Client: Which surface of the target does this binder cover? The target is a DUF3158 domain-containing protein from Pasteurellaceae, and the design is a 90-residue minibinder.

Target sequence: MNVYSLIPEDMYKTLTQKTNLNGFIRSLFGKIENIETYELLLDEAHKVRQGFIELQPAMIKGISENLISTLPLLFIKDNASRSGASYLRWRNISNSKNGEFAWRSIILDPNQPESLKASLVQAEKERITLNMQMAIIAHIIRQLTECKDKLNQIEQYVK

Starting binder: MSYPEYARSQGLKAGRRRIRIDGKLRNVLRMVAPLSKIPEVMELHRRARNEGRIEAKVIQRGRELLVNIVPKDEESARYVISKLAAIVRS

Predicted complex (target, then binder):
């Protein structure tokens, strides 16, 4: 067990069991010939995005038992209202400096324990990965929506 | 003997403080550990909290950890104080 990890050990297993993630990815790169198939893919994509969003509280809660909790740093959710995505961001709760600057200051401080730095590095790697995955699913939803709209427009032209 | 007095008898720097935990002011027992012991202190904190013995907030100040606890009862207080003292001595 990685004592520094904030992601629960079975998090991605749970995600693939609760959503049709693997089937969705396979279907996305198949033939898509009608609006109904785009609508089914969009429904699955929204379920996948929601699955990722529902995992974020566990990571945020993990801070309280992590070495990071001794610092005035925590994750916050940053909701992207246009895409419906949700991203994790560092927050510094003790002063007005942003959390990323505070994170870097601790990493660069030679007087900080290596175990604390290891926790901060692990958390940042996990934040980057989760945000990348969220960005990808948000982009897929956007593309599917645009394609569905284009197909609707074509059908109106030939009516 | 008060919790700060017991902690001091075990070799800990200790006192009472009022700090904010989850938005509410709490009267805590504050004890001090060296920053180098952060893994051991946080393991004790996690264990004692999970067993329902304490509410706690461990914060860094300079090269020290401020271990702030609100123990459930005297047994829990003495348990955490003794374990923390052992960590500090190690």

Consultant: It covers a patch of helix and loop formed by target Glu65, Leu67 and Thr70, together with Asn111, Gln112 and Pro113. Every structure and outcome here is computed, with no measurement behind it.

Client: Each trial mutates the binder and is compared with the current lead, initially the starting design. What does p.Val28Ala do?

Consultant: Val28, on strand 2, has no lasting contact with the target. Predicted affinity rises, and this becomes the current lead. Ala28 makes no contact either, but binder Lys57 gains a hydrogen bond to the backbone of target Ser69, while binder Arg49 loses its salt bridge to target Glu65. The benefit is presumably indirect.

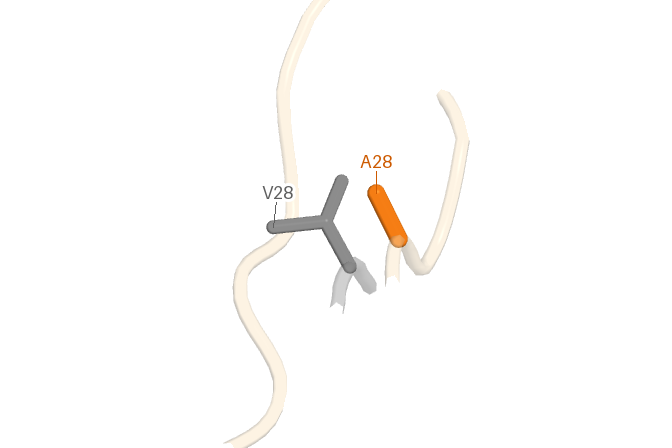
The p.Val28Ala site, old side chain gray and new orange, has no target residue near enough to draw in the blue used for the target in close-ups. Here and below, any dashes link polar atoms that lie close in one sampled model; some don't hold up in repeat predictions, and the text doesn't count them.

Client: And p.Leu35Arg?

Consultant: Leu35 sits in a loop, against target Pro113. The mutation is predicted to weaken binding greatly, and no reliable pose emerges. A long, charged side chain probably suits the nonpolar proline ring poorly.

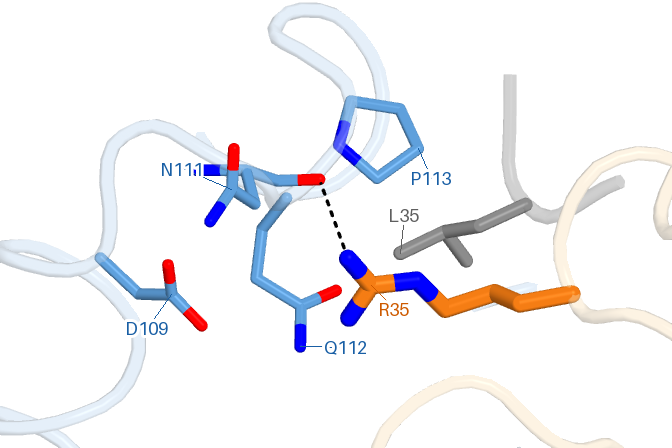
The p.Leu35Arg site with target Asp109, Asn111, Gln112 and Pro113.

Client: What about p.Leu65Pro?

Consultant: Binder Leu65, on strand 4, rests on target Thr70. Predicted affinity falls. Proline loses that contact and the interface shifts: binder Leu35 and Pro39 gain packing, while binder Ile38 leaves target Pro113 and the Lys57 hydrogen bond disappears. Lacking a backbone NH, proline may distort the strand.

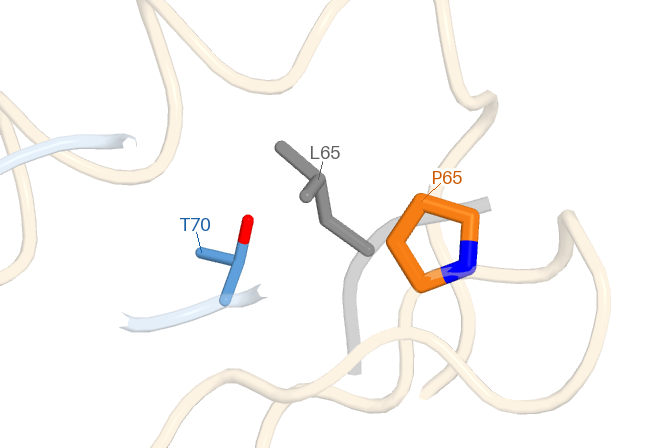
The p.Leu65Pro site with target Thr70.

Client: And p.Leu65Tyr, at the same position?

Consultant: This replaces the same leucine against target Thr70, and the calculation strongly disfavors it. The binder has no dependable placement. Taken with proline, this suggests that the site needs leucine's size and shape, with tyrosine perhaps too bulky.

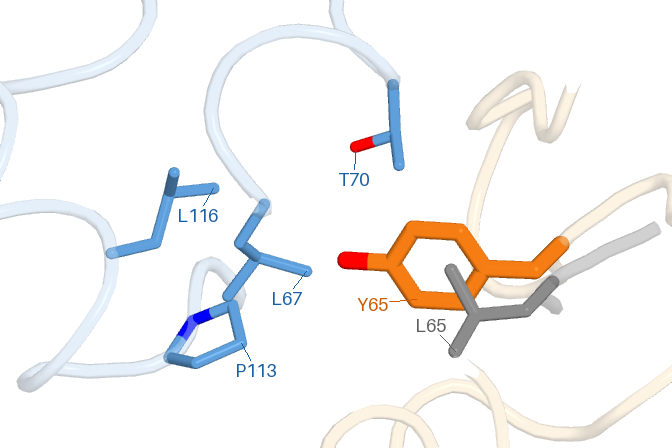
The p.Leu65Tyr site with target Leu67, Thr70, Pro113 and Leu116.

Client: How does p.Arg63Asn fare?

Consultant: Arg63, in a loop, lies against target Asn111 and hydrogen-bonds to it. Predicted affinity falls steeply, leaving the pose uncertain. Asparagine can also form hydrogen bonds, but may be too short to reach.

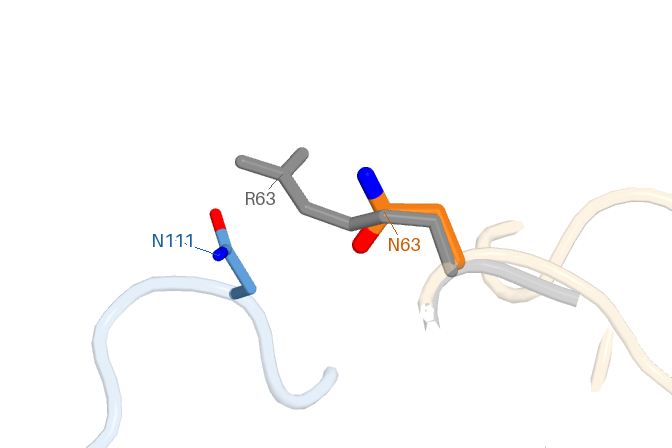
The p.Arg63Asn site with target Asn111.

Client: What happens with p.Gln60Glu?

Consultant: Gln60, on strand 3, pairs its backbone with that of target Thr70, nestles against target Thr70 and Leu71, and hydrogen-bonds to target Gln112. The change is predicted to destabilize the complex severely, with no trustworthy arrangement. Glutamate keeps the shape but trades a hydrogen-bond donor for a negative charge, which is probably costly to bury.

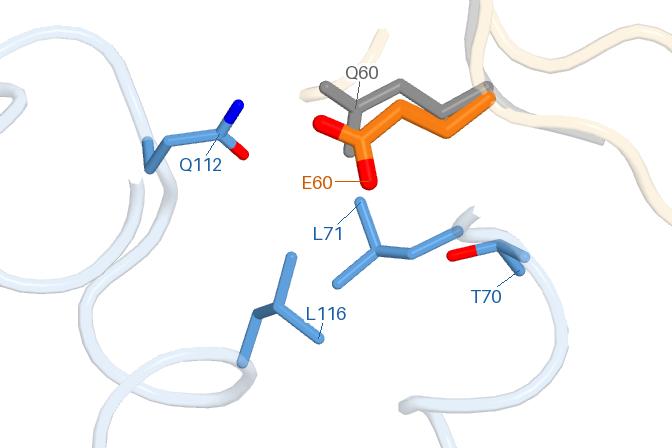
The p.Gln60Glu variant laid onto the earlier design's pose, with target Thr70, Leu71, Gln112 and Leu116.

Client: And p.Arg46Lys?

Consultant: Arg46, on helix 2, only grazes target Glu65. Lysine is predicted to weaken binding, and its contacts cannot be assigned reliably. Since the charge is preserved, arginine's reach or its broader hydrogen-bonding group may matter.

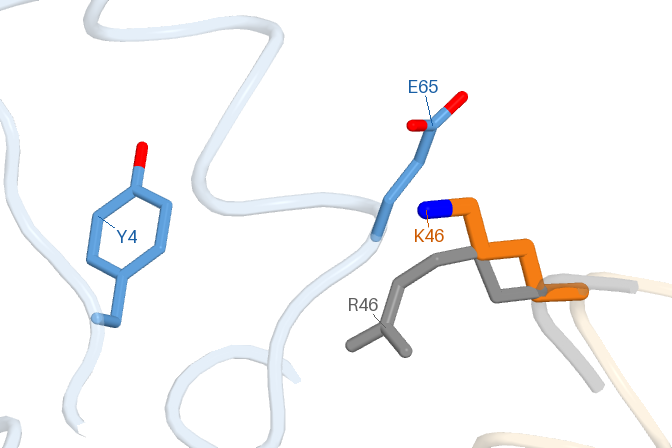
The p.Arg46Lys site with target Tyr4 and Glu65.

Client: What of p.Asn50His?

Consultant: Asn50, on the same helix, also just brushes target Glu65. The calculation favors histidine, which joins Ala28 in the current lead. His50 has no persistent target contact, and binder Arg63 stops packing against target Asn111. These contacts do not explain the gain.

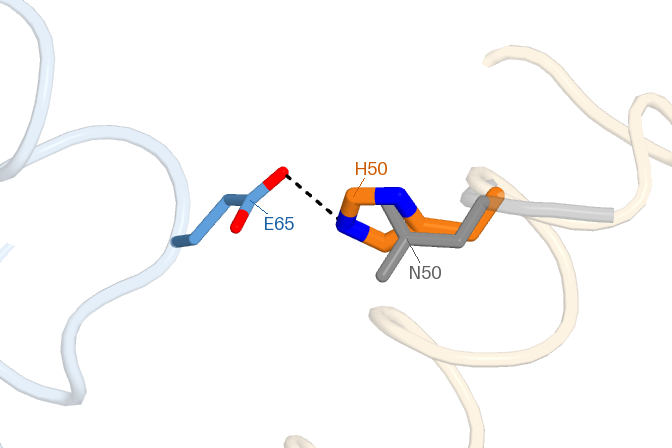
The p.Asn50His site with target Glu65.

Client: How about p.Arg46Glu?

Consultant: Arg46 still lies at the fringe of target Glu65. Predicted affinity drops sharply, and the binder finds no convincing position. Repulsion between the glutamates is plausible, although the lysine result suggests that charge is only part of it.

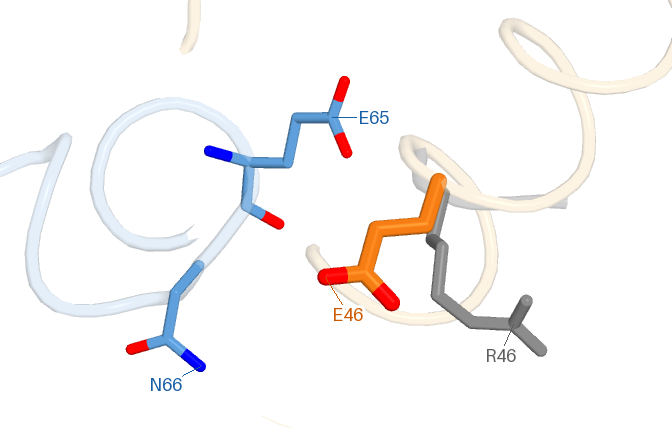
The p.Arg46Glu site with target Glu65 and Asn66.

Client: And p.Lys57Asn?

Consultant: Lys57, on strand 3, hydrogen-bonds to the backbone of target Ser69. This mutation is heavily disfavored by the calculation, with no clear docking. The shorter asparagine probably cannot span the gap, and it also removes a positive charge.

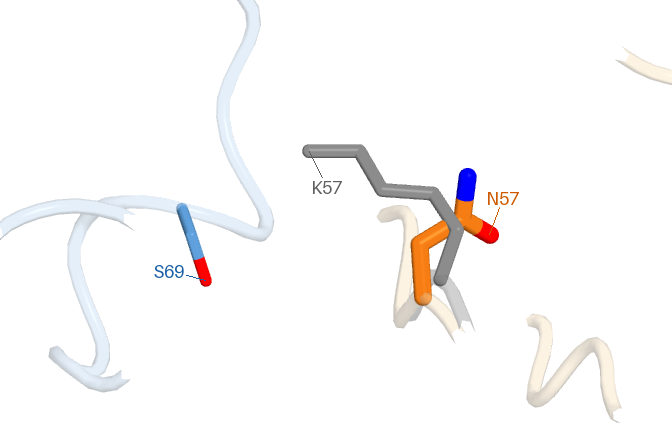
The p.Lys57Asn variant laid onto the earlier design's pose, with target Ser69.

Client: What does p.Gln60Tyr do?

Consultant: In the current lead, Gln60 engages target Thr70, Leu71 and Gln112. Tyrosine is predicted to weaken binding drastically, leaving the pose unresolved. Its ring may crowd the place where the backbones meet.

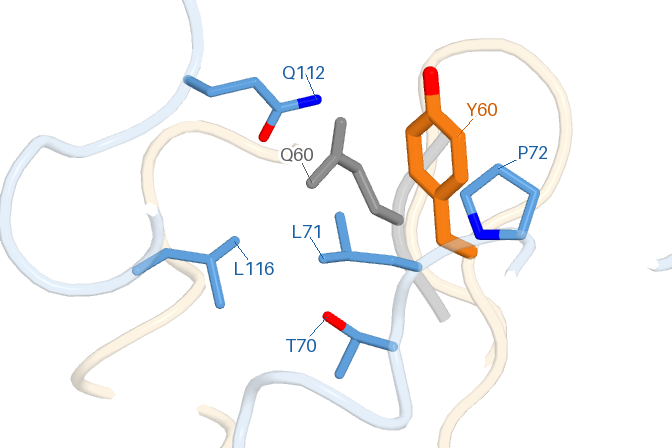
The p.Gln60Tyr site with target Thr70, Leu71, Pro72, Gln112 and Leu116.

Client: What about p.Glu43Leu?

Consultant: Glu43, on helix 2, makes only glancing contact with target Tyr4. Predicted affinity falls a long way, and no credible pose remains. So faint a contact hardly explains this, though the position may prefer a polar or acidic group.

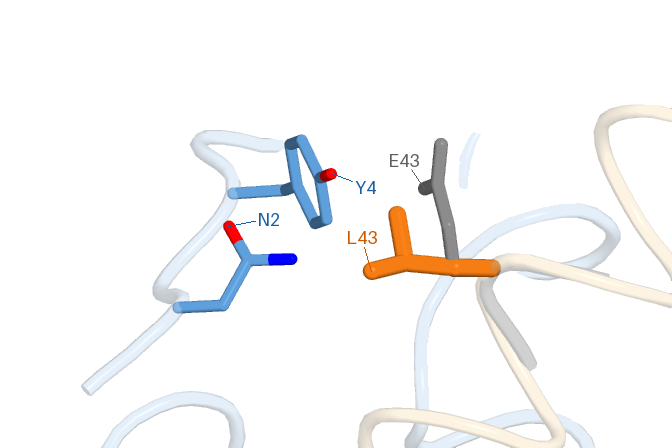
The p.Glu43Leu variant laid onto the earlier design's pose, with target Asn2 and Tyr4.

Client: And p.Gln60Ser?

Consultant: This again replaces the glutamine touching target Thr70, Leu71 and Gln112. It is predicted to destabilize the complex greatly, and the placement is unreliable. With small, aromatic and acidic replacements all disfavored, the site seems to need both glutamine's length and its neutral amide.

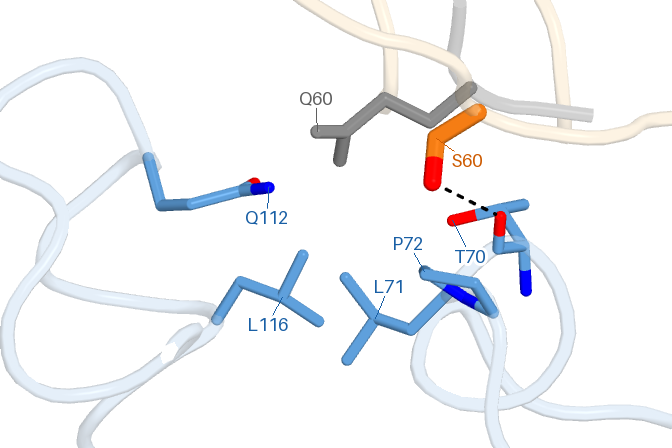
The p.Gln60Ser site with target Thr70, Leu71, Pro72, Gln112 and Leu116.

Client: How does p.Glu43Asp compare?

Consultant: Glu43, as before, scarcely reaches target Tyr4. Predicted affinity is essentially unchanged, so the current lead keeps glutamate. Asp43 has no regular target contact. Set beside leucine, this suggests that charge or polarity matters here more than touching the tyrosine.

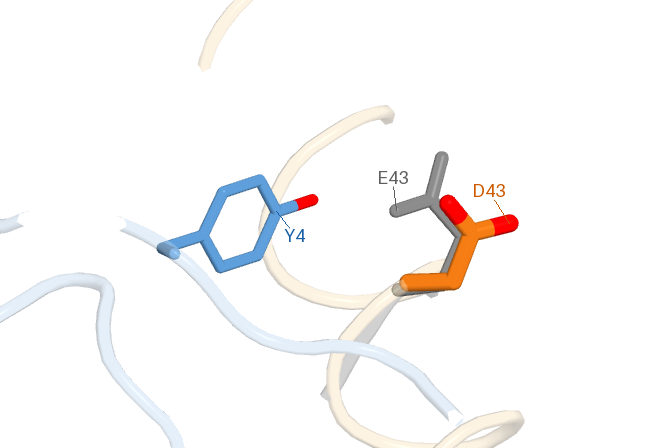
The p.Glu43Asp site with target Tyr4.

Client: What happens with p.Ile38Asn?

Consultant: Ile38, on helix 2, fits against target Leu67, Thr70 and Pro113. The calculation strongly disfavors asparagine and gives no settled pose. A polar amide probably cannot replace the hydrophobic packing that bridges these two stretches of the target.

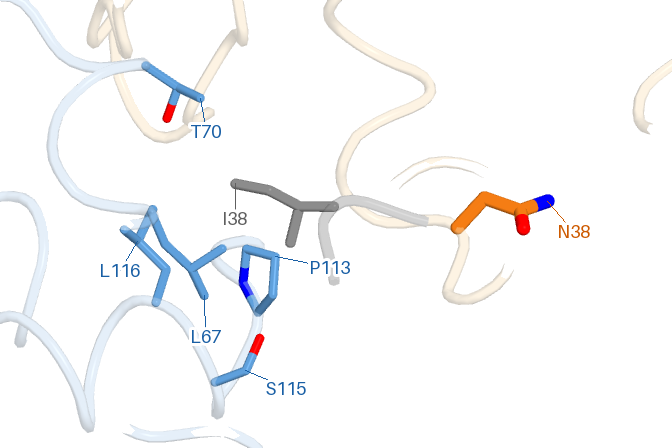
The p.Ile38Asn variant laid onto the earlier design's pose, with target Leu67, Thr70, Pro113, Ser115 and Leu116.

Client: And p.Pro39Asp?

Consultant: Pro39, on helix 2, lightly touches target Leu67 and Ser115. The mutation is predicted to strengthen binding and enters the current lead. Asp39 hydrogen-bonds to target Ser115, which proline's side chain cannot do, and this likely accounts for the gain.

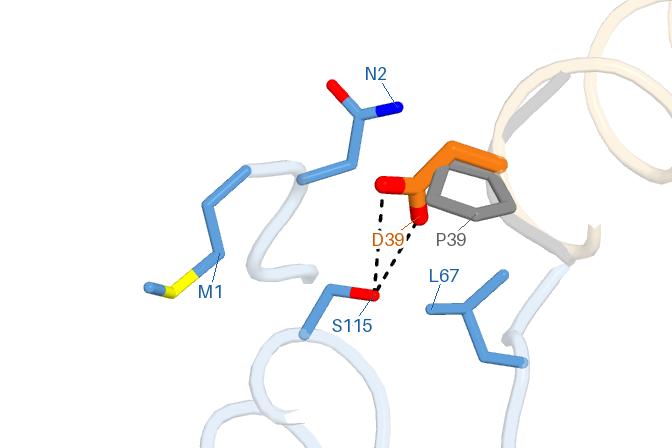
The p.Pro39Asp site with target Met1, Asn2, Leu67 and Ser115.

Client: Which design comes out best overall?

Consultant: The one carrying p.Val28Ala + p.Pro39Asp + p.Asn50His. Its predicted binding is far stronger than the starting design's, with moderate confidence in the modelled interface.

Final binder: MSYPEYARSQGLKAGRRRIRIDGKLRNALRMVAPLSKIDEVMELHRRARHEGRIEAKVIQRGRELLVNIVPKDEESARYVISKLAAIVRS

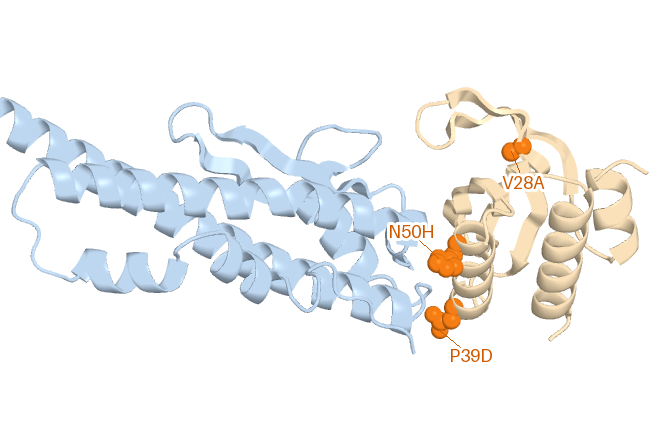
The whole final complex, with the target pale blue, the binder pale orange and the side chains that differ from the start as orange spheres.

Client: So what does this target want from a binder?

Consultant: The predictions favor a nonpolar center, with binder Leu35, Ile38, Met42, Val58 and Leu65 covering target Leu67, Thr70 and Pro113, although the case for Met42 and Val58 rests on contacts alone. Beside it they favor binder Gln60, which pairs with the backbone of target Thr70 and hydrogen-bonds to target Gln112.

Around that center, they favor well-matched polar partners. In the final model, binder Asp39 bonds to target Ser115, binder Arg46 bonds to target Tyr4 and the Glu65 backbone, and binder Arg49 again forms a salt bridge with target Glu65. They also favor keeping binder Lys57, Arg63 and an acidic residue at 43, though none holds a steady contact in that model.

What they disfavor is charge or polarity at binder positions 35 and 38, proline or tyrosine at 65, leucine at 43, replacing Gln60, and shortening the basic side chains at 46, 57 and 63.